# Nanobody variants against a DUF2442 domain-containing protein

The target was a DUF2442 domain-containing protein from Alphaproteobacteria.

Target sequence: MIKLIRIEVCGPRALALYFSDGSHGEWSAEQILAHDTVLTRPLEREAYFRRAFIEAGALAWPNGLDFSARSLHEELARANKLKSAHAA

Starting nanobody, numbered sequentially along the chain: QLQLVESGGGLVQAGGSMRLSCAASGTSGIISIGWHRQAPGKQRELVAKIEGYEPSYDDSVKGRFTISRDNTKNTVYLQMNSLKVEDTAVYYCAAESVFNPDKWYWGQGTQVTVSS

Predicted complex (target, then binder):
């Protein structure tokens, strides 16, 4: 089962994601912020965006918005943004 | 991607109770998740939903129905108490994702029949 093991804020709307399989990539919140919703609106503030944390191997924010590691991994792979530690 | 599967429906006498379950898989970026119902010949209507940690209910079910999530956030429940014949409907689990905020993802539905 793939899990997030580390996240780092690398921009006002970007996170570096590190996965349990040794892969990593940069994830952008731009797509989810394109739609103004009650759960995504606080992420427009950089100070709130930086409050991202790992909960049970998933990406989460304090208001309950969360994203599974598998979903994030697949998104990055599909976009050719997933880098493998094995290949590097 | 997002898949919703309902269970727990069936036949119950008026005044009785029933608990519906919605198992969600492939969940990521959920804005809201909850229950809608559709009686024969009527339009589907919202019954209850959770946005983040905040539940809300249609007035017709307030005080009788309770929506909840488990600790893993993968299962949503609808506890239905003091059931009435007019609660008879197909109940659907439904969710809205940050990726398509005005598009609902629907389960297959589960029949709830309340007999007098």
């Amino acid at each position: 089962m793939i899990k997030l093991i580390r996240i780092e804020v690398c921009g006002p709307r970007a996170l570096a994601l590190y996965f349990s399989d040794g892969s990593h990539g940069e994830w952008s919140a731009e797509q989810i912020l394109a739609h103004d919703t009650v759960l995504t609106r606080p992420l427009e503030r950089e100070a709130y965006f930086r409050r991202a944390f790992i909960e049970a191997g998933a990406l989460a924010w304090p208001n309950g918005l969360d994203f599974s590691a598998r979903s994030l991994h697949e998104e990055l792979a599909r976009a050719n943004k997933l880098k493998s530690a094995h290949a590097a | 991607q997002l898949q919703l599967v309902e269970s727990g429906g069936g036949l119950v006498q008026a005044g009785g109770s029933m608990r519906l379950s919605c198992a969600a898989s492939g969940t990521s970026g959920i804005i809201s998740i909850g229950w809608h119902r559709q009686a024969p010949g009527k339009q589907r209507e919202l019954v209850a939903k959770i946005e983040g940690y905040e539940p809300s209910y249609d007035d017709s079910v307030k005080g009788r129905f309770t929506i909840s999530r488990d600790n893993t956030k993968n299962t949503v429940y609808l506890q239905m108490n003091s059931l009435k014949v007019e609660d008879t409907a197909v109940y659907y689990c439904a969710a809205e994702s940050v990726f398509n905020p005005d598009k609902w993802y629907w389960g297959q539905g589960t029949q709830v029949t309340v007999s007098s």

Every structure and every effect on binding described here was predicted by computer, not measured.

## CDR2 and CDR1 at the target loop around Val38

The first variant changed glutamate 51 to leucine in the nanobody's CDR2, where the glutamate grazed target Val38. It ranked far worse than the start, and no reliable placement on the target emerged. Leucine might seem a natural neighbour for valine, and so light an original contact did not explain the loss.

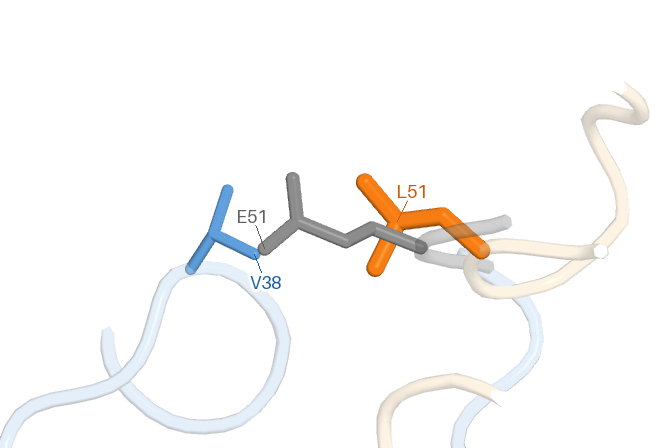
Glutamate 51 to leucine beside target Val38, with the old side chain gray, the new one orange and the target blue. Dashes in these pictures mark polar contacts in a single prediction; the description keeps to bonds found in a majority of the models.

Isoleucine 31 to leucine altered a CDR1 residue that lay against Thr37 in the same target loop. This variant ranked better and became the template, the best design so far and the basis for further changes. Leu31 kept Thr37 and also reached target Leu39. In CDR3, Val98 gained contact with target Leu65, and Phe99 gained a backbone hydrogen bond to target His35. Moving the side chain's branch one carbon outward probably let both binder loops settle more snugly.

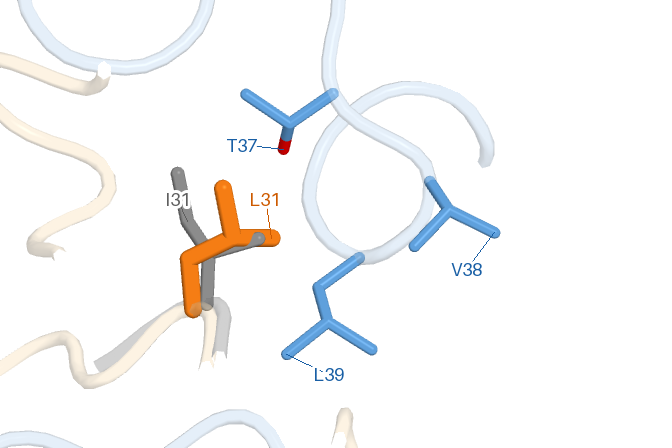
Isoleucine 31 to leucine, with target Thr37, Val38 and Leu39.

## CDR3 between helix and strand

The nanobody's Phe99 rested against Gln31 and Ile32 of a target helix and Phe67 of a target strand, besides bonding to His35. Changing phenylalanine 99 to asparagine gave a variant that ranked far worse than the template. Its position on the target was uncertain, plausibly because a small polar amide could not cover this largely hydrophobic patch.

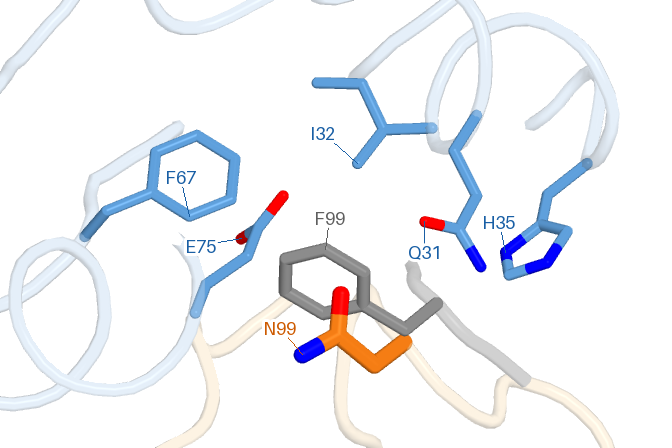
Phenylalanine 99 to asparagine, with target Gln31, Ile32, His35 and Phe67.

Phenylalanine 99 to isoleucine put an aliphatic side chain at the same patch. It too ranked far worse. Ile99 only brushed target Ile32, His35 and Phe67, suggesting that hydrophobicity was not enough without the reach and broad face of the ring.

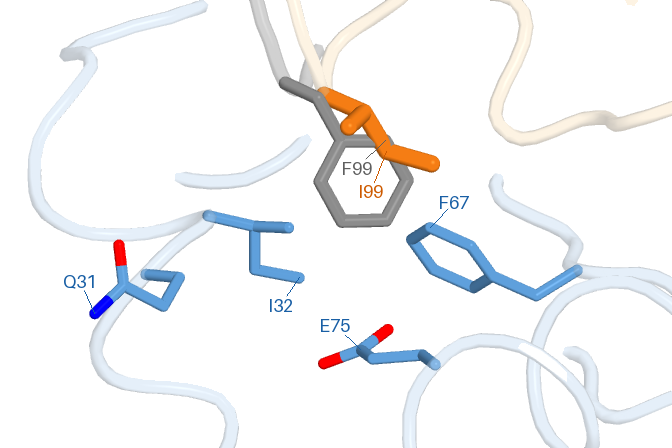
Phenylalanine 99 to isoleucine, with target Gln31, Ile32 and Phe67.

## CDR1 along the target strand

Isoleucine 30 to tryptophan enlarged a binder residue that made only glancing contact with target Leu39 and Asp66. The result ranked far worse. Trp30 touched those residues just as lightly, while framework Arg69 gained a salt bridge to target Asp66 and binder Glu51 lost its contact with target Val38. The extra bulk may have shifted the nanobody without adding useful packing.

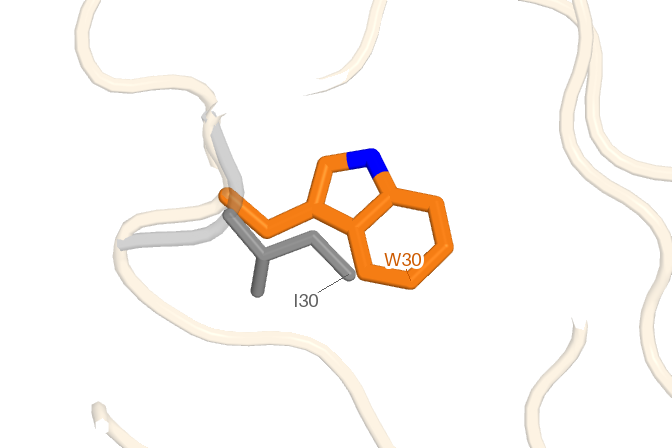
Isoleucine 30 to tryptophan, with no target residue close enough to draw.

Next door, binder Gly29 formed a backbone-to-backbone hydrogen bond with target Asp66. With glycine 29 changed to glutamine, the design ranked far worse and had no convincing arrangement on the target. Such a close approach of main chains probably left little room for a side chain.

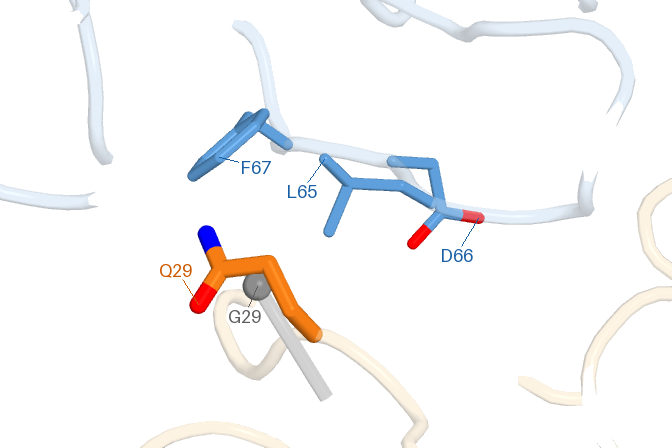
Glycine 29 to glutamine, with target Leu65, Asp66 and Phe67.

## Contacts near target His35 and Ser71

Proline 101 to tyrosine replaced a CDR3 residue nestled against His35 and Thr37 in the target loop. This variant ranked far worse, and the complex could not be modelled with confidence. Tyrosine may have been too large, and it also gave up proline's restraint on the backbone.

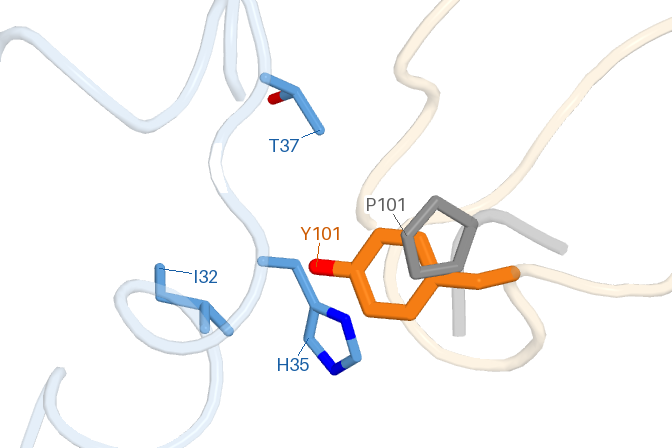
Proline 101 to tyrosine, with target Ile32, His35 and Thr37.

In CDR1, serine 28 to arginine replaced a residue hydrogen-bonded to Ser71 in a target helix. The variant ranked worse. Arg28 lost that bond and sat near target Arg78, where the like charges probably repelled. Binder Thr27 gained a backbone hydrogen bond to target Ser71, and binder Arg69 a salt bridge to target Asp66, but these apparently did not compensate.

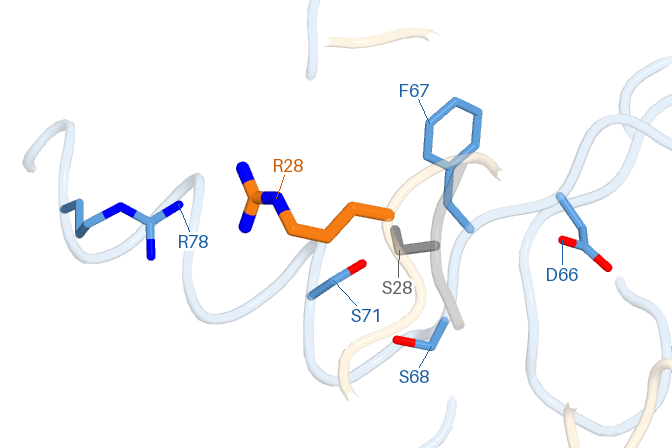
Serine 28 to arginine, with target Phe67, Ser68, Ser71 and Arg78.

## The base and tip of CDR3

Glutamate 96 to glutamine removed a negative charge from a binder residue with no persistent target contact. It ranked better, and Gln96 joined Leu31 in the template. The glutamine had no lasting partner on the target either, so contacts did not explain the gain. An effect on overall charge or loop conformation was possible.

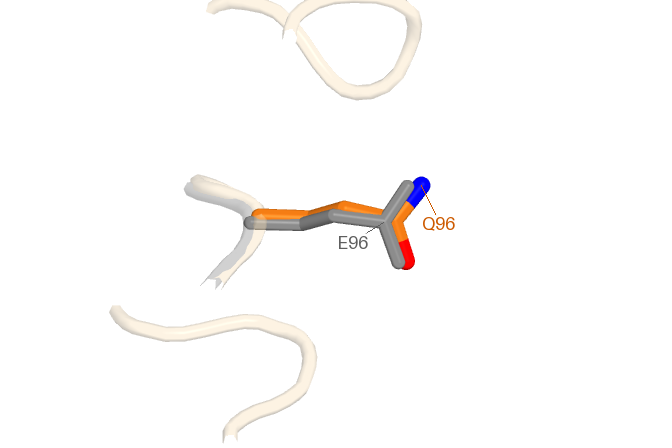
Glutamate 96 to glutamine, with no target residue near enough to show.

Proline 101 to glycine took away the ring that met target His35 and Thr37. Against the new template, this ranked far worse. Gly101 held no stable contact with the target. Since both a larger and a smaller residue fared badly, proline likely supplied a compact fit together with a stiffened loop.

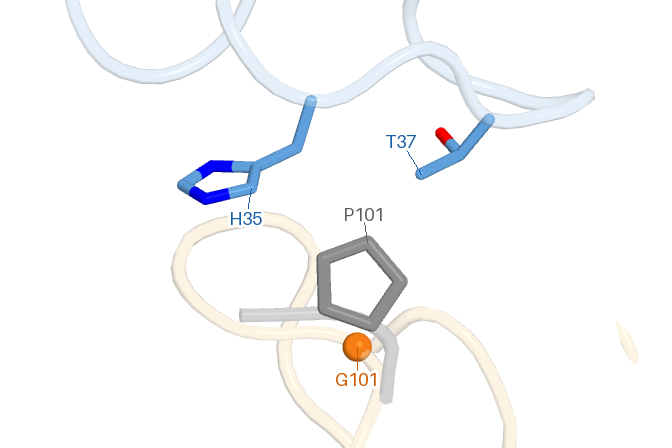
Proline 101 to glycine, with target His35 and Thr37.

## CDR2 beside target Asn63 and Gly64

Binder Tyr53 lay across target Asn63 and Gly64, where a loop runs into the strand. Changing tyrosine 53 to arginine left the ranking about the same, and the template kept its tyrosine. Arg53 preserved those contacts and added a hydrogen bond to the backbone of target Pro62. Its long chain and flat guanidinium group seemed able to stand in for the ring, with no net benefit.

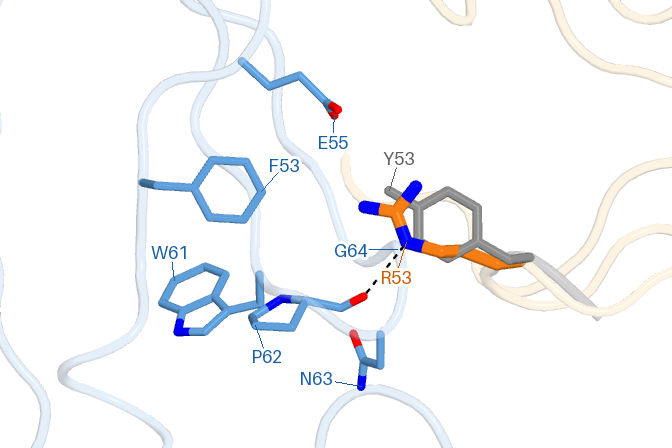
Tyrosine 53 to arginine, with target residues including Pro62, Asn63 and Gly64.

Glycine 52 to leucine added a side chain where the binder skimmed target Leu39, Asn63 and Gly64. The variant ranked far worse and yielded no dependable binding geometry. There was probably too little space for leucine, or CDR2 needed a backbone shape that favors glycine.

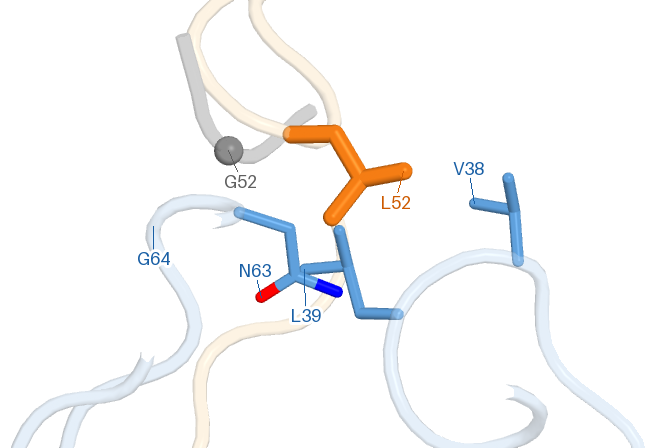
Glycine 52 to leucine, laid onto the earlier design's pose, with target Val38, Leu39, Asn63 and Gly64.

## CDR1 and CDR3 around target Leu39 and Leu65

Leucine 31 to isoleucine restored the starting residue where leucine touched target Thr37 and Leu39, now with Gln96 present. This ranked far worse than the template. Ile31 retained only Thr37, binder Val98 lost target Leu65, and binder Phe99 lost its backbone bond to target His35. These were exactly the contacts that had arrived with leucine, supporting the idea that position 31 helped seat CDR3.

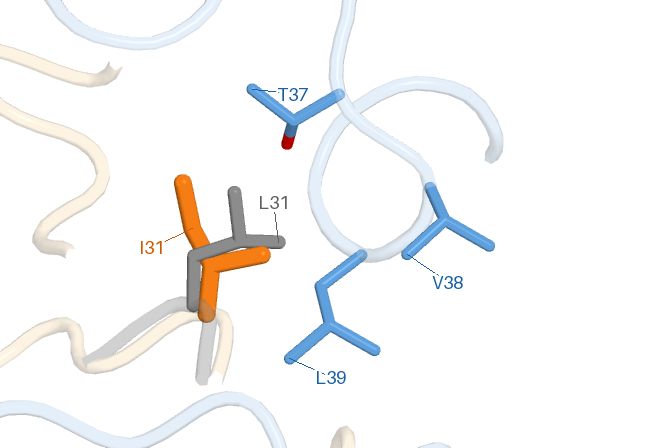
Leucine 31 to isoleucine, with target Thr37, Val38 and Leu39.

Serine 97 to arginine introduced a positive charge at a CDR3 position lacking any consistent target contact. The variant ranked better and became the template. Arg97 found no steady partner on the target, and binder Phe99 lost its contact with target Gln31, so the contacts offered no explanation. As at position 96, the loop became more positive, which hinted at an electrostatic effect without establishing one.

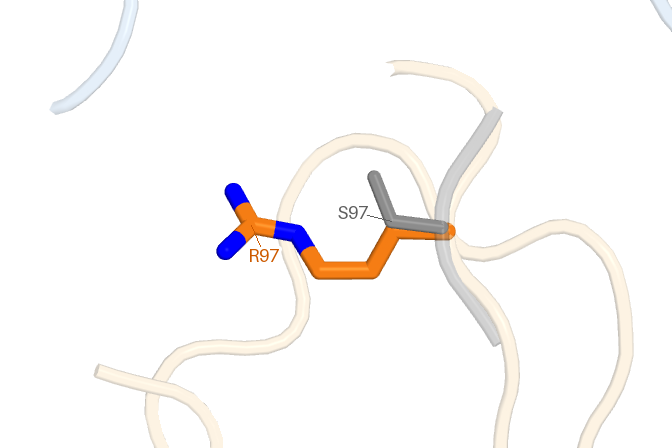
Serine 97 to arginine, with no target residue within drawing distance.

Binder Val98 sat among target Ile32, Thr40, Leu65 and Phe67, a mostly hydrophobic site between helical and strand residues. Valine 98 to proline ranked far worse, leaving the nanobody without a well-defined position. Proline probably bent the backbone away from the shape that presented valine to this site.

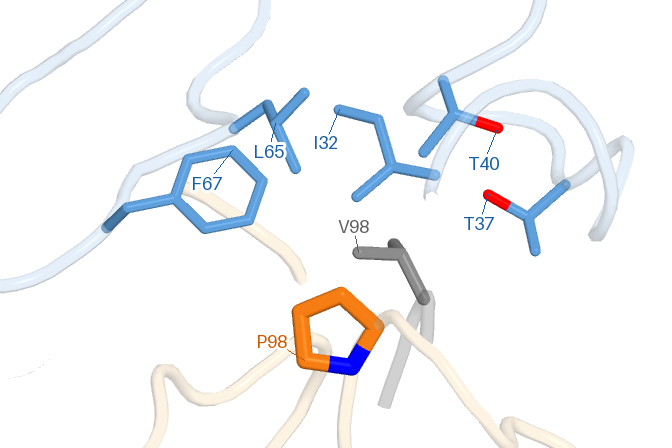
Valine 98 to proline, with target Ile32, Thr40, Leu65 and Phe67.

Valine 98 to leucine placed a longer hydrophobic side chain in the same site. This variant also ranked far worse. Leu98 kept target Thr40, Leu65 and Phe67 and reached Thr37 and Leu39, but lost Ile32. Binder Phe99 regained target Gln31, while binder Pro101 parted from target Thr37. The larger residue seemingly displaced the loop, so its wider reach did not amount to a better fit.

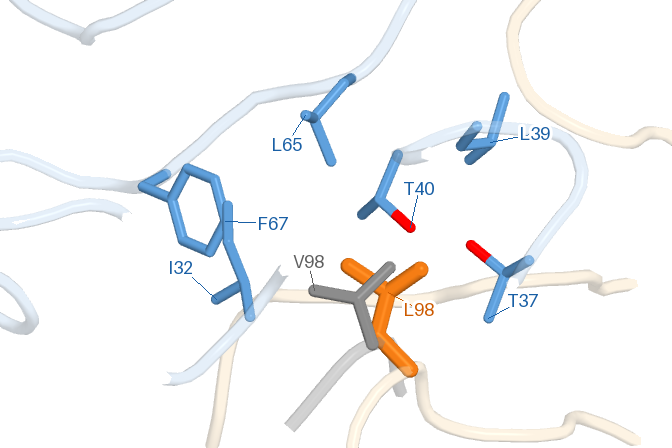
Valine 98 to leucine, with target Ile32, Thr37, Leu39, Thr40, Leu65 and Phe67.

## The whole interface

The best design carried isoleucine 31 to leucine, glutamate 96 to glutamine and serine 97 to arginine. It ranked far better than the start, and its interface was predicted with confidence.

Final sequence: QLQLVESGGGLVQAGGSMRLSCAASGTSGILSIGWHRQAPGKQRELVAKIEGYEPSYDDSVKGRFTISRDNTKNTVYLQMNSLKVEDTAVYYCAAQRVFNPDKWYWGQGTQVTVSS

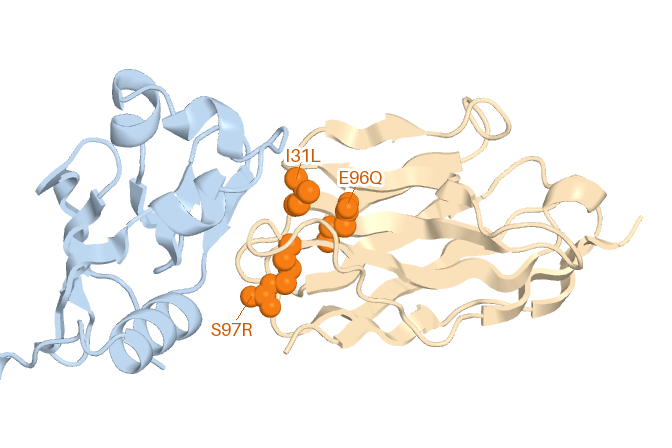
The final complex, with the target pale blue, the nanobody pale orange and the side chains that differ from the start as orange spheres.

The predictions favored a binder with closely fitted nonpolar side chains. In CDR3, that meant a compact valine at 98 among target Ile32, Thr40, Leu65 and Phe67, an aromatic ring at 99 against target Ile32 and Phe67, and proline at 101 beside target His35 and Thr37. In CDR1, it meant leucine at 31, reaching target Thr37 and Leu39.

Around this core, they favored glycine at binder positions 29 and 52, a small hydrogen-bonding serine at 28 and glutamate at 51. Position 53 accepted tyrosine or arginine, while neutral Gln96 and positive Arg97 were preferred without steady target contact. The changes to avoid were added bulk at 29, 30 or 52, leucine at 51, a positive charge near target Arg78, and reshaping of positions 31, 98, 99 or 101. At 31, 98 and 99, even exchanging one hydrophobic residue for another sharply worsened predicted binding.